Nanobody replacements against a CinA family protein from Microcella

The target was a CinA family protein from Microcella, possibly just one domain of it. The site combined a helix near its C-terminus with neighboring strands and N-terminal residues.

Target sequence: MRSELGADTRGVDDIASEIADRVLALGVRVCTAESLTTGRIAAALGKAREASTWFAGGVVAYTDEAKFSALGVPRGPVVSEHCAEQMARGAAELLQAEVSVAVTGAAGPEGAEGHPAGTVMLAVHGPDGAEVCTVQFAGEPADVVEQTIRVALVSVLACLERLAARTGAAQ

Starting nanobody: QVQLVESGGGLVQAGGSLRLSCAASGFTYLPYLAYWYRQAPGKEREWVAAIIWLFGSTEYADSVKGRFTISRDNAKNTVYLQMNSLKPEDTAVYYCYVRGLGDYWGQGTQVTVSA

Computed backbone of the complex, before any changes:
């Protein structure tokens, strides 16, 4: 028996399966730094094929202080692209992974730090540099979190595919 | 459901230009990745250019770097490949590959560059 949640999970699981294929071919490790998604990106990666060989783990830094102390984010605004970048870099250093994805934002129902609800900053740190963006998601807090998880996983996949194409030599 | 409509291929003399388009429709979420691939007769399909839709970041195969430009139009949900300074060795079927929640390939568009 399958549910609507099972169908949504299958989409996330398919993306995570493709990530596994790429990281196994490249020989790189992946980690996460999560706030609003509370470890759900890590959960999707940890379920993928042979995750024990390539998934280094993740940090859930839900509070400002957790970001500053656990991930070495400089004190300051946490709903910002800079914070997302520093979270990704900090997790990659802490967990000794080549690729890291970080998310921070205001899931709602209230905004945060002058940003409306649904604002999410996302960063991917990797050997060929970092990518960062701000996305405005629609819907209730749960919808914002769901969309964030999917976008984060696809962003990792995109950066891995670029890395593979650029070098083919991630050894 | 999801449809990819490629256009812009054709016959052109060496040194000329063409612009390929790949219009994507039917996605529930915005596409996140777009690629152009090409396949010459008797050869394997090869990667040409990529754009990470969300970041706007682009990447090119060495053989086309400086001559081809990939871009996107968010309003039209369309990816473009501007091909300048075309050479006979660019002759191939060009395929659009777009990723959202699934993977989608176009049917291909023929580009023929005559000497």
């Amino acid at each position: 028996m399958r549910s609507e949640l099972g169908a949504d999970t299958r989409g996330v699981d398919d993306i995570a399966s493709e990530i596994a294929d790429r990281v196994l071919a490249l020989g790189v490790r992946v980690c996460t730094a999560e706030s609003l998604t509370t470890g759900r990106i890590a959960a999707a990666l940890g379920k993928a094929r042979e995750a024990s060989t390539w998934f280094a783990g993740g940090v859930v830094a839900y509070t400002d202080e957790a970001k500053f102390s656990a991930l070495g984010v400089p004190r300051g605004p946490v709903v910002s692209e800079h914070c997302a970048e520093q979270m990704a870099r900090g997790a990659a250093e802490l967990l000794q992974a080549e690729v890291s994805v970080a998310v921070t934002g205001a899931a709602g129902p209230e905004g945060a730090e002058g940003h409306p609800a649904g604002t999410v900053m996302l960063a991917v740190h990797g050997p060929d540099g970092a990518e960062v963006c701000t996305v405005q998601f629609a819907g209730e807090p749960a919808d914002v979190v769901e969309q964030t998880i999917r976008v984060a996983l696809v962003s990792v996949l995109a950066c891995l595919e670029r890395l593979a194409a650029r070098t083919g030599a991630a050894q | 459901q999801v449809q990819l409509v490629e256009s812009g291929g054709g016959l052109v003399q060496a040194g000329g230009s063409l612009r390929l388009s790949c219009a994507a429709s039917g996605f529930t979420y915005l596409p996140y990745l777009a690629y152009w691939y090409r396949q010459a007769p008797g050869k394997e399909r090869e990667w040409v250019a990529a754009i990470i839709w969300l970041f706007g970041s682009t990447e090119y195969a060495d053989s086309v770097k400086g001559r081809f430009t990939i871009s996107r139009d968010n309003a039209k949900n369309t990816v473009y490949l501007q091909m300048n300074s075309l050479k006979p060795e660019d002759t191939a079927v060009y395929y659009c590959y777009v990723r959202g929640l699934g993977d989608y390939w176009g049917q291909g568009t023929q580009v023929t560059v005559s000497a």

All structures and binding effects here were estimated computationally, and none was tested experimentally. Numbering runs sequentially along each chain, not by an antibody scheme.

Initially, the nanobody's CDR2 laid Ile52 on the target helix and Phe55 across the strands, while CDR3's Arg99 formed salt bridges with target Glu18 and Glu161. Each step modified the best design so far, called the template.

Step 1. p.Leu30Ile + p.Tyr32Leu + p.Leu101Phe was predicted to bind better and became the template. In CDR1, Ile30 grazed target Val151 and Val154, and Leu32 extended its position's packing from Val154 to Leu157 and Ala158. In CDR3, Phe101 reached target Ile15, Arg150 and Val154, where leucine had no stable contact. Together they probably buried more nonpolar surface.

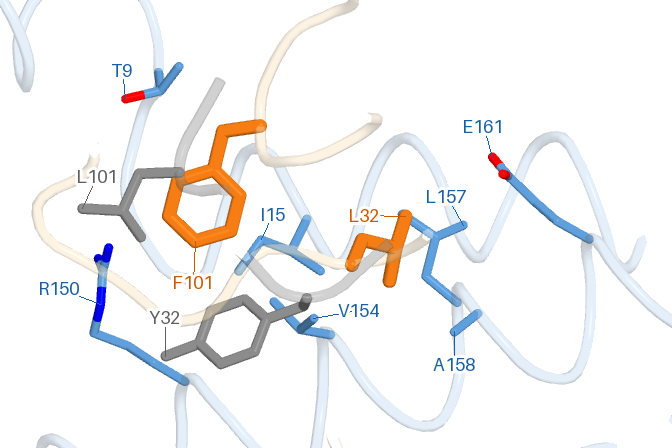
p.Tyr32Leu and p.Leu101Phe near target Ile15, Val154 and Leu157, with old side chains gray, new ones orange and target residues blue. In every panel, a dashed line is a polar contact in that particular model; only those that persist from model to model count as bonds in the text.

Step 2. For p.Leu32Asn, the predicted effect was negative. Asparagine kept target Val154 and hydrogen-bonded to its backbone but lost Leu157 and Ala158, and the nanobody shifted. A polar amide seemed a poor substitute on this hydrophobic patch.

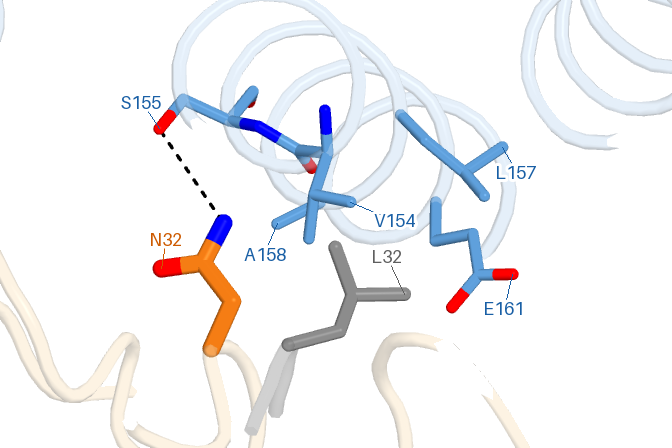
p.Leu32Asn beside target Val154, Leu157 and Ala158.

Step 3. p.Leu32Tyr + p.Gly102Lys scored below the template. In a shifted pose, Tyr32 gained hydrogen bonds to target Arg10 and Glu18 but left Ala158. CDR3 position 102 made no lasting contact before or after, and neither replacement could be blamed individually.

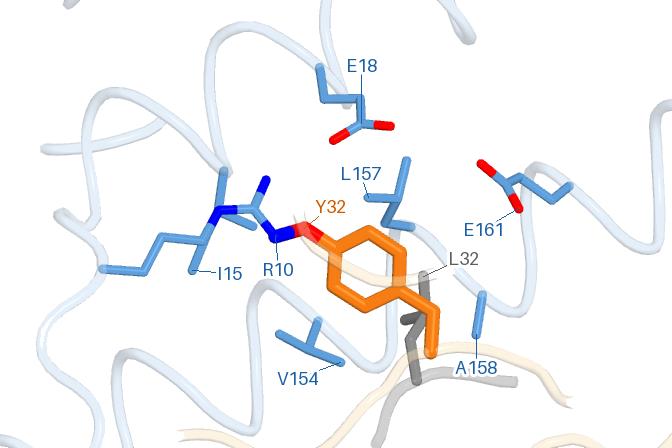
p.Leu32Tyr with target Arg10, Glu18, Val154 and Leu157.

Step 4. p.Tyr35Asn + p.Glu59Asp was predicted to stabilize the complex, and both were kept. CDR1 position 35 swapped a glancing contact with target Glu161 for one with Ala165. In CDR2, the shorter Asp59 retained the salt bridge to target Arg166 and packed against Arg162, though near the like-charged Asp128. The pose moved, bringing framework Trp47 onto target Ala165 and Arg166, which may have contributed.

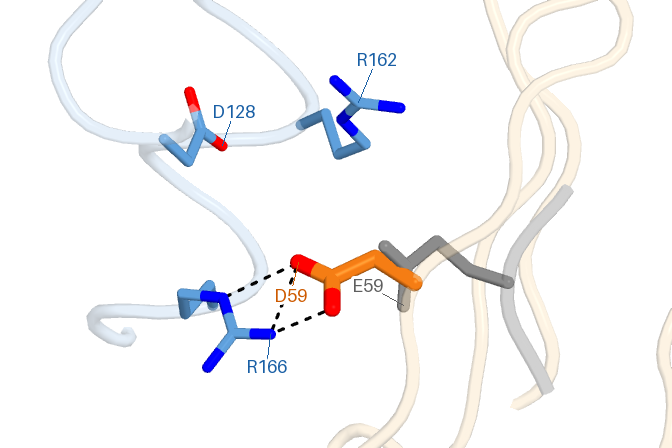
p.Glu59Asp among target Asp128, Arg162 and Arg166.

Step 5. p.Leu32Tyr, now alone, scored above the template and was carried forward. The restored tyrosine covered target Val154, Leu157 and Ala158 just as leucine had, perhaps more fully with its ring, while the binder's Ser57 gained a backbone hydrogen bond with target Arg162. The contrast with step 3 could reflect either the absence of Lys102 or the changed template.

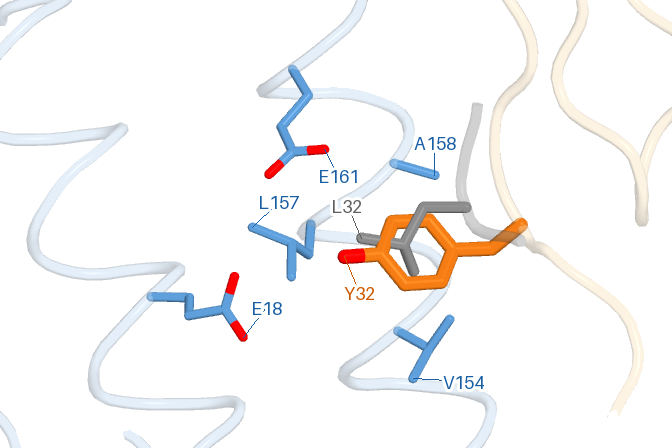
p.Leu32Tyr against target Val154, Leu157 and Ala158.

Step 6. p.Ser57Asn + p.Asp59Tyr + p.Phe101Thr was predicted to bind far worse, and no reliable pose emerged. Ser57 had hydrogen-bonded to target Glu131 and Arg162, Asp59 had paired with Arg166, and Phe101 had rested on Ile15. Removing both a charge and an aromatic contact plausibly mattered.

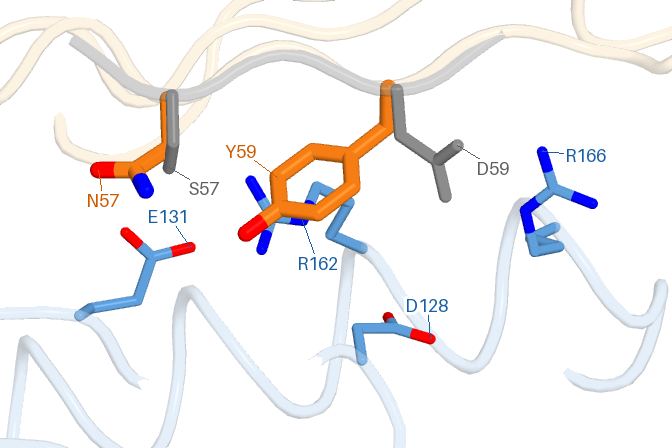
p.Ser57Asn and p.Asp59Tyr overlaid on the earlier pose, near target Glu131, Arg162 and Arg166.

Step 7. With p.Asn35Tyr + p.Leu54Pro + p.Phe101Leu, the predicted effect was strongly negative. Pro54 kept target Cys133 and added Val151, and Leu101 still met Ile15. However, Tyr35 lost the light touch on target Ala165, and binder Trp47 and Ala50 came off the helix. Proline may also have strained CDR2.

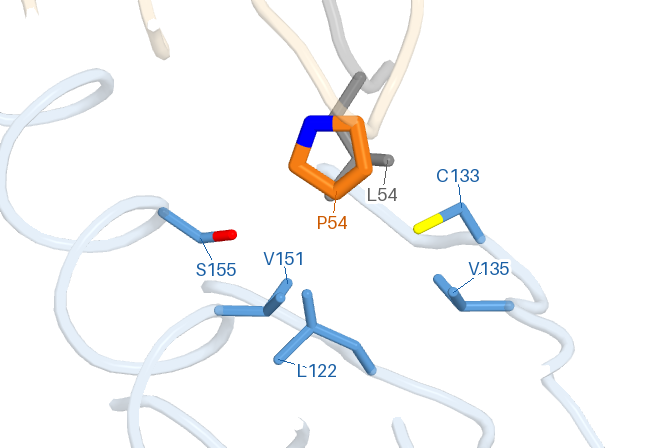
p.Leu54Pro beside target Cys133 and Val151.

Step 8. p.Leu54Arg scored far below the template. Leucine had packed against target Cys133, whereas the arginine variant could not be placed with confidence. A long, charged side chain probably fitted this nonpolar contact poorly.

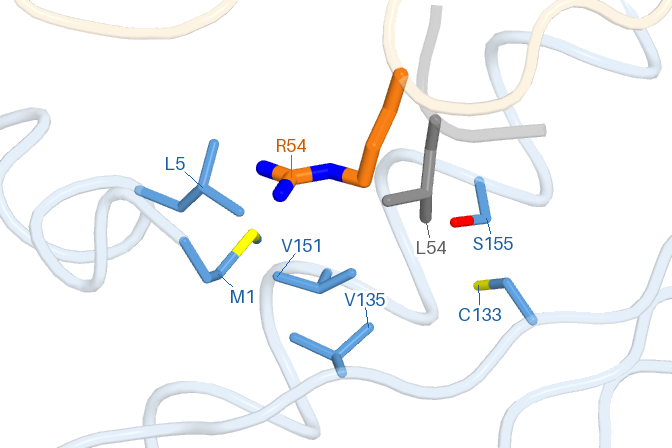
p.Leu54Arg superimposed on the earlier pose, near target Cys133, Val135 and Val151.

Step 9. p.Phe27Tyr + p.Ile52Thr + p.Asp59Thr was predicted to destabilize the complex severely, leaving no trustworthy pose. CDR1's Phe27 had made no stable contact, so suspicion fell on the threonines. One reduced the hydrophobic bulk facing target Ala158, Cys159 and Arg162, and the other removed the charge opposite Arg166.

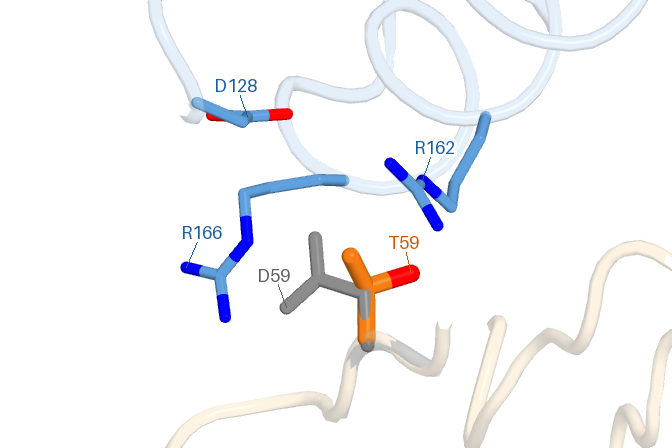
p.Asp59Thr laid onto the earlier pose, with target Asp128, Arg162 and Arg166.

Step 10. p.Tyr32Glu was predicted to bind worse. Glutamate formed a salt bridge with target Arg10 but gave up Val154, Leu157 and Ala158 and sat near the like-charged Glu161. The ion pair apparently did not repay the lost packing and added repulsion.

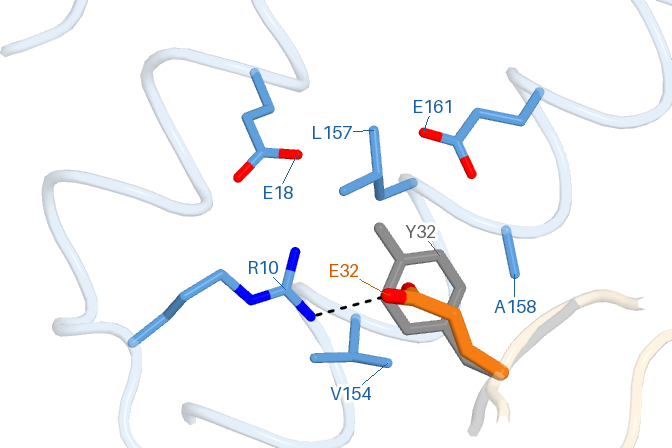
p.Tyr32Glu with target Arg10, Val154 and Glu161.

Step 11. The predicted effect of p.Tyr29Asn + p.Ile52Tyr was heavily negative. CDR1's Asn29 found a new hydrogen bond to the backbone of target Asp8. Tyr52 kept isoleucine's partners, added target Glu131 and hydrogen-bonded to the Cys159 backbone. Yet the nanobody moved, and its Ala50, Ser57 and Asp59 each lost an interaction with target Arg162, suggesting that the ring was too bulky.

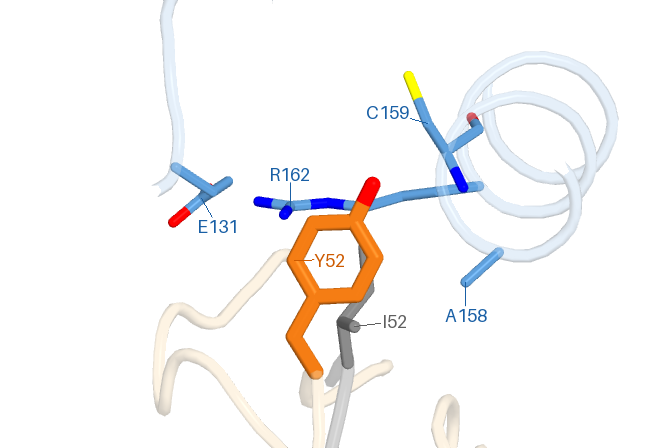
p.Ile52Tyr among target Glu131, Ala158, Cys159 and Arg162.

Step 12. p.Tyr32Asp + p.Leu33Ala fell far below the template in score and gave no dependable pose. Tyr32 had covered the hydrophobic patch, and neighboring Leu33 had leaned on target Glu161. Shortening both, with an added negative charge, likely stripped CDR1 of its main packing.

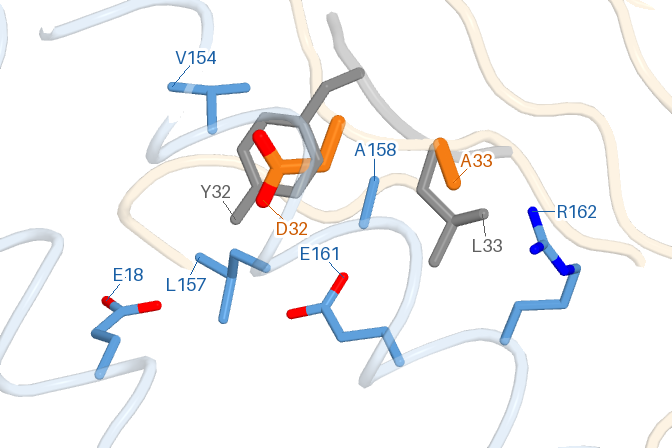
p.Tyr32Asp and p.Leu33Ala overlaid near target Val154, Leu157 and Glu161.

Step 13. p.Phe27Gly + p.Tyr32Trp + p.Leu54Lys was predicted to destabilize the complex. Trp32 held the patch, reached target Arg10 and hydrogen-bonded to Glu161. Lys54 still touched target Cys133, and position 27 stayed out of contact. The charge at 54, or binder Arg99's new proximity to target Arg10, might have offset the gains.

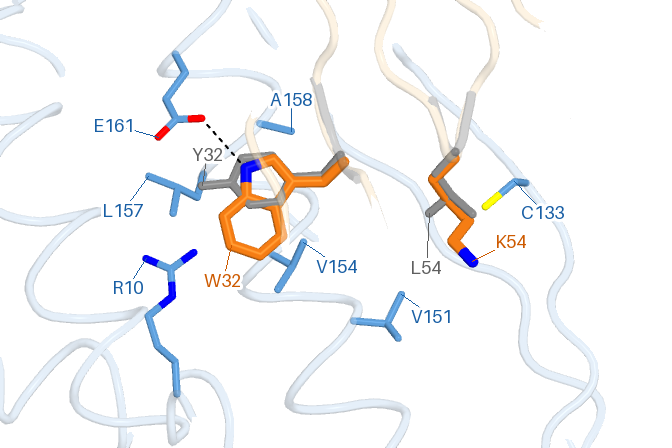
p.Tyr32Trp and p.Leu54Lys with target Arg10, Cys133, Val154 and Glu161.

Step 14. p.Thr58Ile + p.Asp59Tyr + p.Phe101Trp was predicted to bind much worse, and its placement was uncertain. CDR2's Thr58 had only brushed target Arg162. Losing Asp59's salt bridge to target Arg166, as in steps 6 and 9, was a plausible cause, as was the larger ring where Phe101 had met target Ile15.

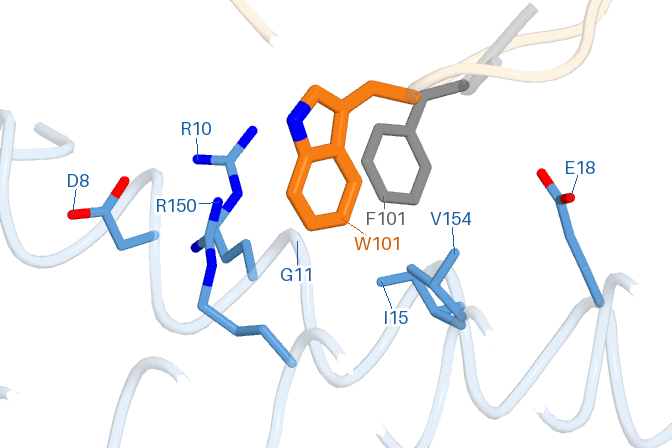
p.Phe101Trp near target Arg10, Ile15 and Val154.

Step 15. p.Ile52Phe + p.Phe55His + p.Phe101Trp scored well below the template, again without a credible pose. Phe55 had been nestled among target Leu122, Val124, Glu131, Val132, Cys133 and Ser155, a largely nonpolar setting that likely suited histidine less. The bulkier rings at 52 and 101 could also have been responsible.

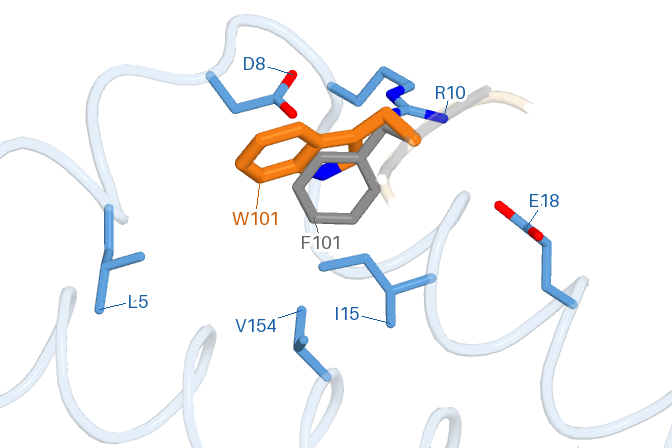
p.Phe101Trp set onto the earlier pose, near target Leu5, Ile15 and Val154.

Step 16. For p.Phe27Glu, the predicted effect was positive, and the replacement was retained. Neither side chain made steady contact with the target, so the contacts did not explain the gain.

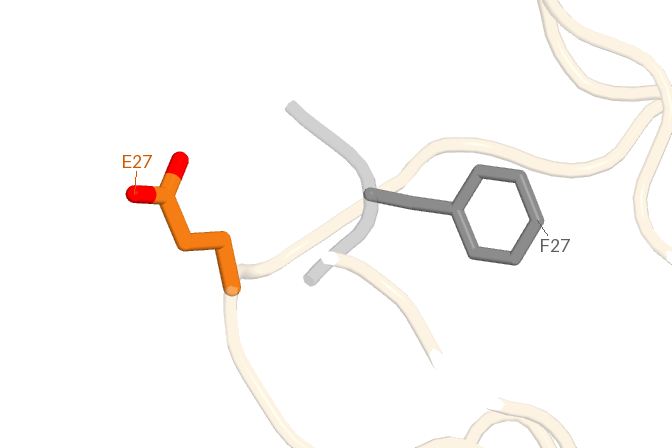
p.Phe27Glu with the old binder laid onto the new pose and no target residue close enough to draw.

The step 16 design was the overall best, with a confidently modeled interface, and it was predicted to bind far better than the start. It carried p.Phe27Glu + p.Leu30Ile + p.Tyr35Asn + p.Glu59Asp + p.Leu101Phe, with position 32 back at tyrosine.

Final nanobody: QVQLVESGGGLVQAGGSLRLSCAASGETYIPYLANWYRQAPGKEREWVAAIIWLFGSTDYADSVKGRFTISRDNAKNTVYLQMNSLKPEDTAVYYCYVRGFGDYWGQGTQVTVSA

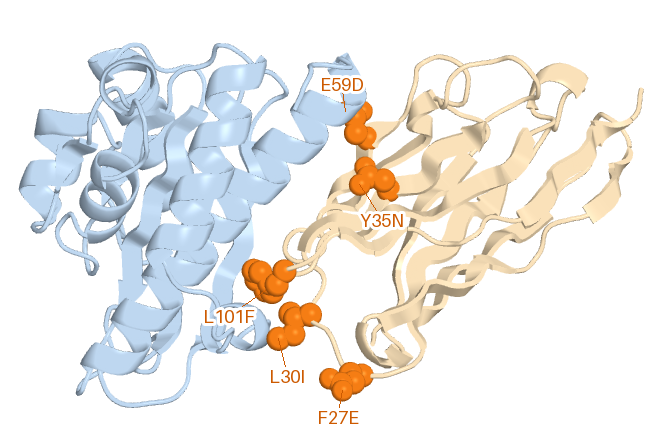
The final complex, with the target pale blue, the binder pale orange and side chains differing from the start as orange spheres.

The predictions favored hydrophobic coverage of the target helix, bordered by complementary charges. Binder position 32 did best with tyrosine over target Val154, Leu157 and Ala158, and Leu54 suited target Cys133. Single replacements supported avoiding asparagine or glutamate at 32 and arginine at 54.

Evidence elsewhere came from combined replacements or modeled contacts. It favored a medium-sized aliphatic residue at 52 against target Ala158, Cys159 and Arg162, phenylalanine at 55 on the strands, and phenylalanine at 101, which ended against target Leu5, Arg10 and Val154. Around these, the best design kept an acid at 59 for target Arg166, Arg99 for target Glu18 and Glu161, Ser57 for target Glu131 and Arg162, and Trp47 on target Ala165 and Arg166. The predictions argued against rings at 52, removing the charge at 59, and trading nonpolar packing for an extra hydrogen bond or salt bridge.